# Fitting a nanobody to a Sinomicrobium collagen-like protein

An acidic surface interspersed with aromatic side chains poses a double problem: a binder must cover the rings while finding partners for the carboxylates and exposed backbone nearby. Here that surface belongs to a collagen-like protein from Sinomicrobium, and the binder is a nanobody. Every structure and binding outcome below is computed, not measured.

Target sequence: MKRILALLVVTSLAFVSCEGDQGPPGEDGLDGAIGTTYDFFVDFNESNGYSHTLLFADKGIEVFESDGVLVYRSSEYYEDPEGEIDIWKPLSQRVYFTNGDILEYDFEHTFGEVNIFLGGNIEDFGTLSDEYTQNQLFRIIVAPSDFINNANVNLNDYNSVVKELQSYKLNRQ

Starting nanobody: EVQLVESGGGLVQTGDSLRLSCAASGSTLPFFMMAWFRQAPGKQRELVARVSLSGRTYYADFAKVRFTISRDTAKQTVYLQMSSLRPEDTAVYYCAVRLDGEDYWGQGTQVTVSS

Predicted complex (target, then binder):
Amino acid sequence: MKRILALLVVTSLAFVSCEGDQGPPGEDGLDGAIGTTYDFFVDFNESNGYSHTLLFADKGIEVFESDGVLVYRSSEYYEDPEGEIDIWKPLSQRVYFTNGDILEYDFEHTFGEVNIFLGGNIEDFGTLSDEYTQNQLFRIIVAPSDFINNANVNLNDYNSVVKELQSYKLNRQ
Amino acid sequence: EVQLVESGGGLVQTGDSLRLSCAASGSTLPFFMMAWFRQAPGKQRELVARVSLSGRTYYADFAKVRFTISRDTAKQTVYLQMSSLRPEDTAVYYCAVRLDGEDYWGQGTQVTVSS
């Protein structure tokens, strides 16, 4: 098992305690879940219809009707002194196989939930190796819809999104 | 509580068509996943098809050509149109839906295809 599980556990614990560390004293409450990230693993199986639903309320994530949801998947990481750092690529995400098959990781969401599911042109997802269906690592970011729809924000550049969203949150004092 | 009522099963001949229906109640919110599974005697339950809230479908290989899943979100109902039925399609067909991260199952409807 890669160190991704350890990073996910740390992120989950940090998420539970993060709200107290991010806001300055006395200036909290303006943005709700804006800038909140949540990491989770998914197993895609026939029994679950090759899909997974995450309920925001079950994870303590408050999402307003004016918010949207971004989803990223990591299948790679690099090393730094703090450990393994995941490389996040946005959904909808496609994997191209040499035989012409295309696997798609896609999502849809409502105000209260997000559904992540497999797609593409593959006839039988049961033929996929476990590296594509088991222990798949995802990250959700909650962001205002006007942030997500801003043409100047490159949603494909995860690090830029995080930086710009932090600036967005701070400027809304 | 979510409740599911399947209908449309029966005894048919090879080559016939059937349309299964499953009406879901107990929620005003739409279901993210609506699906059909089947279980033949002595076999494990297997996915037939599923449809997402936005209409994205997936079919098991045996179903891809002969079966069509669809949903009517206003009626909270999922359908399975089965064509060119074969004896190996004989099974109990179960409806499944997902709400609040939980899967709910119907009692099943029997489909029997005589040779």

Numbering runs sequentially along each chain, without an antibody scheme. Each variant changes the parent sequence, meaning the best nanobody so far, and is compared with it.

## 1. Y58F

Y58F, in CDR2, is predicted to weaken binding sharply. The parent's tyrosine rests against target Y50 and F125 and hydrogen-bonds to the F125 backbone. Phenylalanine keeps the ring without the hydroxyl, but the variant cannot be placed reliably, so the lost bond is not established as the cause.

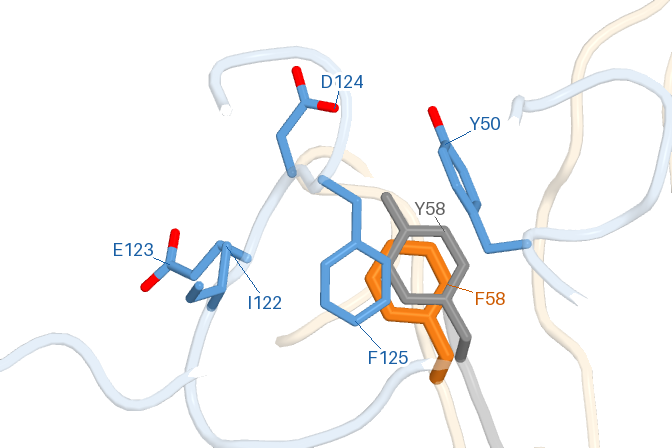
Y58F beside target Y50 and F125, with the old side chain gray, the new one orange and target residues blue. In every panel, a dashed line is a polar contact in that particular model; the discussion ignores those that don't recur across predictions.

## 2. D103N

The CDR3 change D103N scores below the parent. The aspartate has no lasting contact with the target, and with the neutral amide the complex is uncertain. The contacts offer no explanation, and D103 stays.

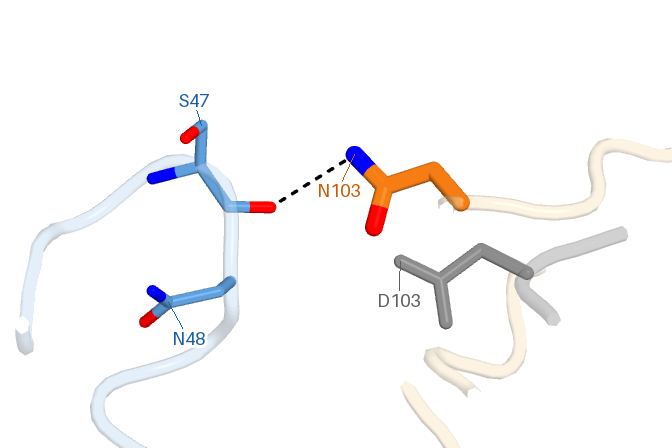
D103N with target S47 and N48.

## 3. Y58I

With Y58I, the nanobody is expected to be a stronger binder. Isoleucine still lies against target Y50 and F125, though it cannot make the hydrogen bond. Binder R50 and S52 now reach target F117, and binder K64 bonds to the backbone of target I122.

A compact hydrophobic side chain may let CDR2 settle closer. Since isoleucine also lacks a hydroxyl, that loss alone cannot explain Y58F. The parent sequence now carries I58.

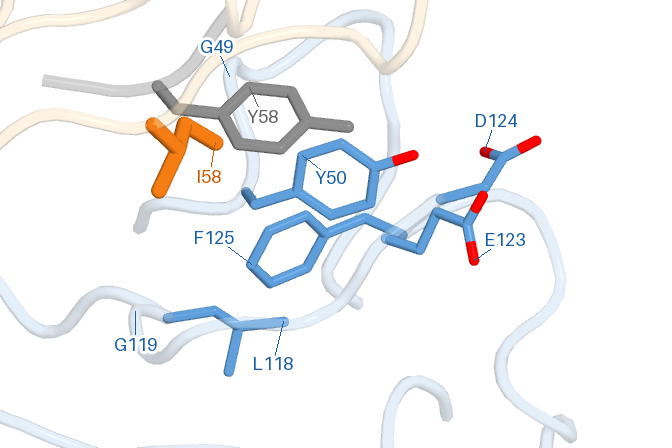
Y58I with target Y50, L118 and F125.

## 4. F32E and G101R

Pairing F32E in CDR1 with G101R in CDR3 makes binding far less likely, by the model. Binder F32 covers target T53, E108, H109, T110, E113 and N115, while G101 only grazes target T53 and L55. No dependable complex emerges. Glutamate might be repelled by the target's glutamates, or arginine might crowd the space glycine leaves open. Neither is kept.

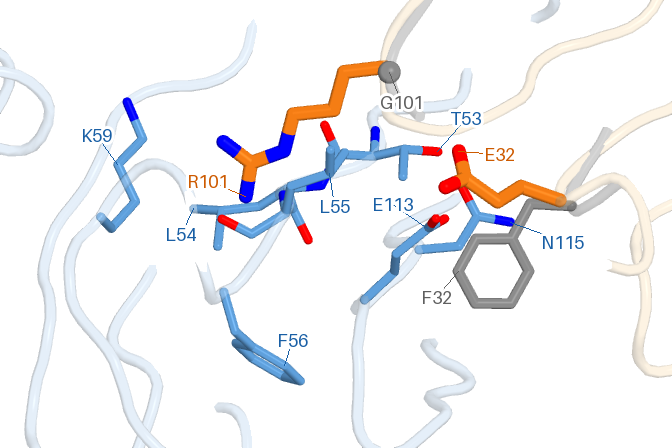
F32E and G101R overlaid on the parent's pose, near target T53, L55, K59 and E113.

## 5. S54R

S54R, in CDR2, is computed to be strongly unfavorable. The serine hydrogen-bonds to target E108 through both backbone and side chain, whereas the arginine variant has no clear binding position. Opposite charges look attractive on paper, but a long arginine probably cannot reproduce this short-range geometry. S54 remains.

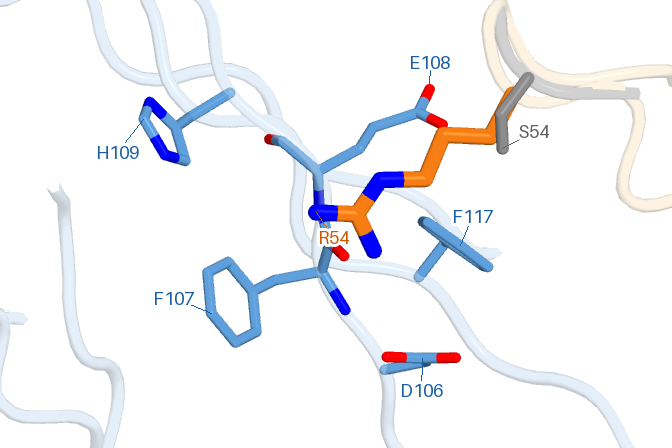
S54R overlaid on the parent's pose, with target D106, E108 and F117.

## 6. F32Y and R56Y

The variant combining F32Y in CDR1 and R56Y in CDR2 scores far below the parent. Binder R56 forms salt bridges with target E104 and D106 and leans on target F117. Tyrosine cannot supply that charge, and at position 32 it adds a hydroxyl to a ring already surrounded by target residues. With the new complex unresolved, either could be responsible, and both are dropped.

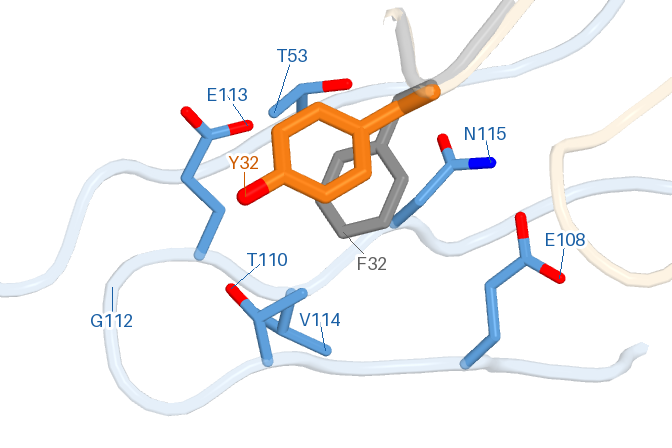
F32Y overlaid on the parent's pose, among target T53, E108, E113 and N115.

## 7. F32L and R98Q

Together, F32L and the CDR3 change R98Q are predicted to strengthen binding. Leucine keeps target H109, E113 and N115, adds V114, and gives up T53, E108 and T110. Glutamine preserves the arginine's hydrogen bonds to target S51 and to the N48 and S51 backbones, and adds one to T53.

Binder G101 also gains a backbone-to-backbone bond with target T53, and binder L29 meets target F111. Smaller side chains may let CDR3 approach the target strand, although the credit cannot be divided. Both changes enter the parent sequence.

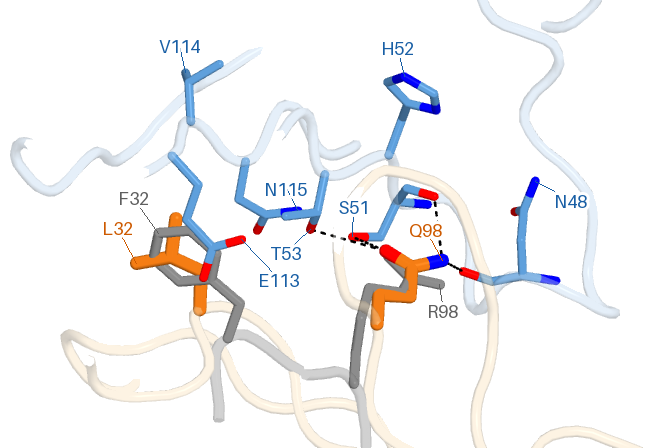
F32L and R98Q with target N48, S51, T53, E113, V114 and N115.

## 8. M33Q

M33Q, in CDR1, gives what is expected to be a weaker binder. Methionine only brushes target N48, S51, T53 and N115; glutamine sits against S51 and N115 and hydrogen-bonds to the latter. Those added contacts do not explain the decline, though burying an amide may cost more than the bond repays. M33 is retained.

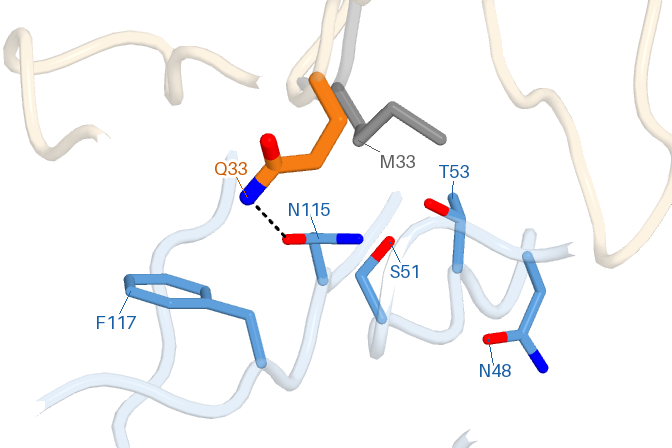
M33Q with target S51, T53 and N115.

## 9. S52P and L53F

Introducing S52P and L53F into CDR2 is computed to be highly unfavorable. Binder S52 hydrogen-bonds to target E108 and touches F117, while the L53 backbone also bonds to E108. Proline removes a hydroxyl and constrains the loop, and phenylalanine adds bulk. Either might disrupt the hold on E108, but no trustworthy complex shows how. The parent stands.

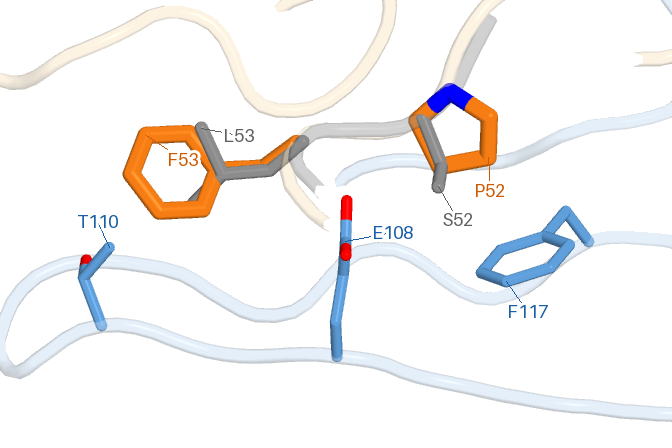
S52P and L53F with target E108, T110 and F117.

## 10. L53V and L99D

A nanobody with L53V in CDR2 and L99D in CDR3 is much less likely to bind, by the model, and its placement is unclear. Valine branches next to the backbone that bonds to target E108 and could distort it. Aspartate puts a negative charge where leucine skims target E113. These explanations cannot be separated, and neither change is adopted.

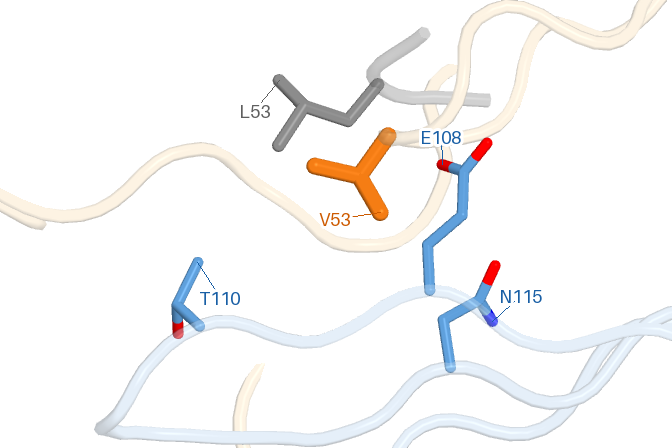
L53V overlaid on the parent's pose, near target E108, T110 and N115.

## 11. L32M

L32M scores above the parent. Methionine keeps leucine's contacts with target H109, E113, V114 and N115 and recovers E108, suggesting that a flexible, unbranched chain fits this patch well.

In CDR3, Q98 now rests on target T53, while D100 gains a backbone hydrogen bond to T53 and a salt bridge with target K59. Binder L29 loses target F111. M32 is carried forward.

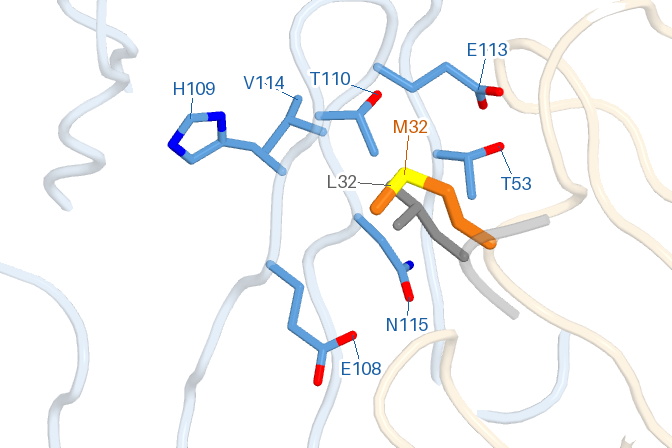
L32M with target E108, H109, E113, V114 and N115.

## 12. M32L and S52T

Combining M32L with S52T is predicted to weaken binding greatly, and leaves no reliable complex. The parent's M32 and S52 both contact target E108. Leucine was accommodated earlier, so suspicion falls on threonine's extra methyl group near target E108 and F117, but this pair cannot prove it. The parent is unchanged.

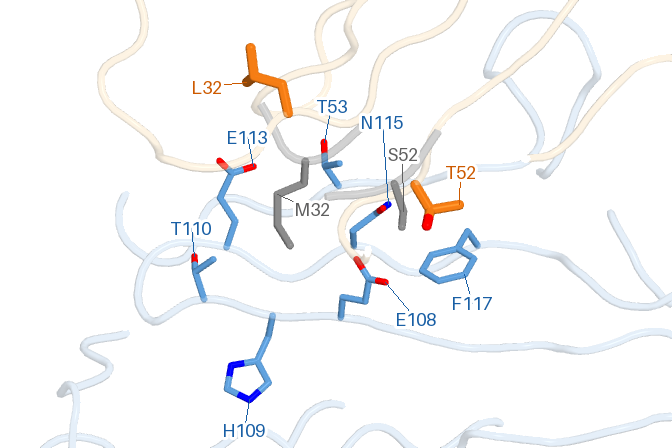
M32L and S52T overlaid on the parent's pose, with target E108, H109, N115 and F117.

## 13. I58Y and D103T

The pair I58Y and D103T scores about level with the parent. Tyrosine restores the hydrogen bond to the target F125 backbone, while threonine barely reaches target S47 and N48, where D103 now lies against N48. Binder Q98 gains a bond to target T53, and binder R50 loses target F117. These shifts may offset each other; neither change is kept.

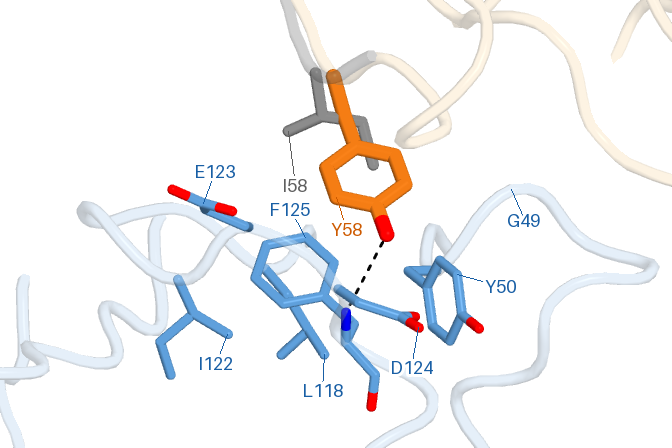
I58Y with target Y50, L118 and F125.

## 14. S52T

On its own, S52T is expected to make a far weaker binder, again with no credible complex. This change is therefore sufficient for a loss like that of variant 12. Threonine retains a hydroxyl, so the likely trouble is its methyl group crowding the space by target E108 and F117. Serine stays.

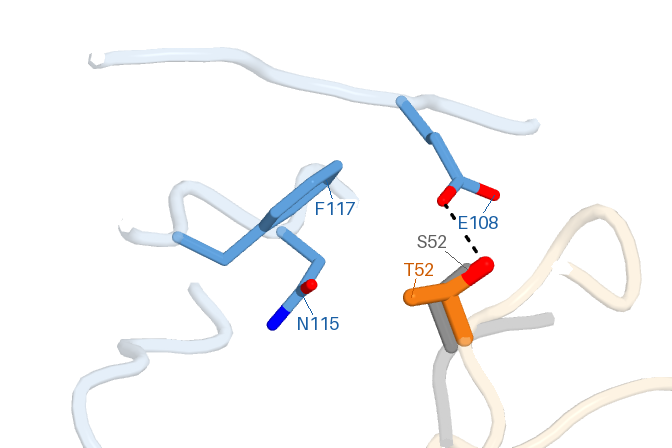
S52T with target E108, N115 and F117.

## 15. I58Y

I58Y alone leaves predicted binding essentially unchanged. Tyrosine covers target Y50 and F125 and bonds to the F125 backbone. Binder L29 regains target F111, but binder D61 comes near the like-charged target D124. Isoleucine's earlier advantage thus seems to depend on the surrounding sequence. I58 remains in the parent.

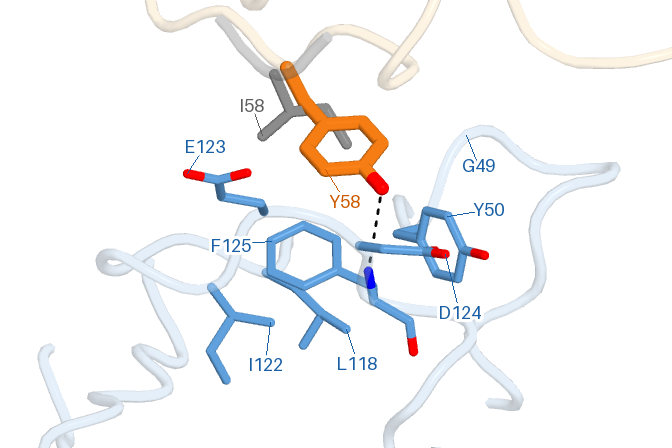
I58Y with target Y50, D124 and F125.

## 16. I58Y and L99Y

With I58Y and L99Y, binding is about as likely as before, by the model. Y58 again bonds to the target F125 backbone, and Y99, like leucine, hardly touches target T53 and E113. Binder R50 loses target F117, and binder D100 and G101 lose backbone bonds to target T53. The extra aromatic bulk brings no apparent benefit and is not kept.

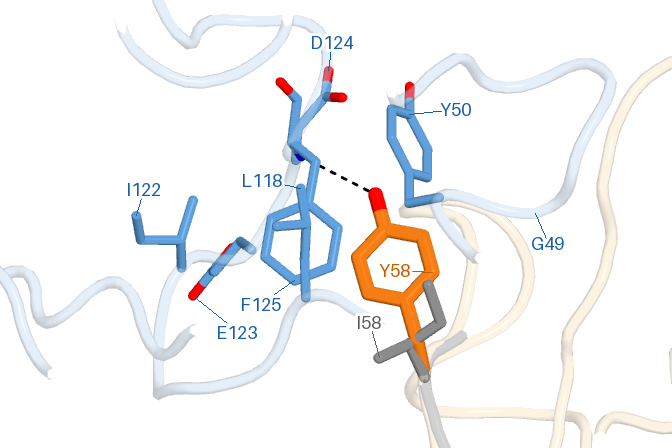
I58Y with target Y50, I122 and F125.

## 17. D103N

In this parent, D103N is computed to be roughly neutral. Asparagine trades contact with target N48 for a hydrogen bond to the target S47 backbone, and binder Q98 bonds to target T53. The same change was unfavorable in variant 2, so its effect appears to depend on context. D103 is retained.

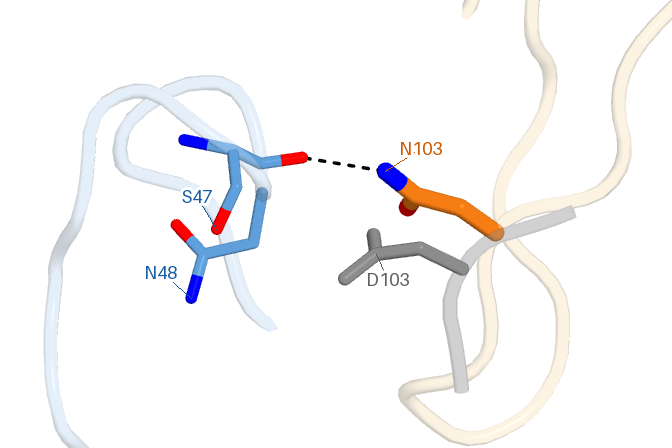
D103N beside target S47 and N48.

## What the predictions favor

The best design is variant 11, which differs from the start by F32M, Y58I and R98Q. It scores far above the starting nanobody, and its interface is predicted with confidence.

Final nanobody: EVQLVESGGGLVQTGDSLRLSCAASGSTLPFMMMAWFRQAPGKQRELVARVSLSGRTIYADFAKVRFTISRDTAKQTVYLQMSSLRPEDTAVYYCAVQLDGEDYWGQGTQVTVSS

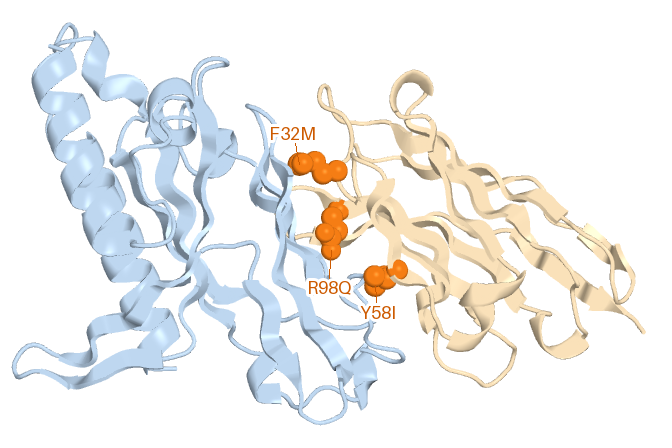
The final complex, with the target pale blue, the binder pale orange and side chains that differ from the start as orange spheres.

The predictions favor a flexible hydrophobic side chain at binder position 32, with methionine spanning target E108, H109 and E113 to N115. Against target Y50 and F125, position 58 takes isoleucine or, in the later background, tyrosine.

Target E108 is best served by small serines at binder positions 52 and 54, together with the backbone of L53. Binder R56 supplies positive charge to target E104 and D106, and binder R50 bonds to the target backbone. In CDR3, glutamine at 98, aspartate at 100 and glycine at 101 provide hydrogen bonds along the target from N48 to L55, with D100 also pairing with target K59.

The clearest changes to avoid are threonine at 52, arginine at 54, phenylalanine at 58 and, less severely, glutamine at 33. Acidic residues at 32 or 99 and replacements of L53, R56 or G101 are suspect, though tested only in pairs. On this surface, the predictions favor close fit over simply adding a charge or a hydrogen bond.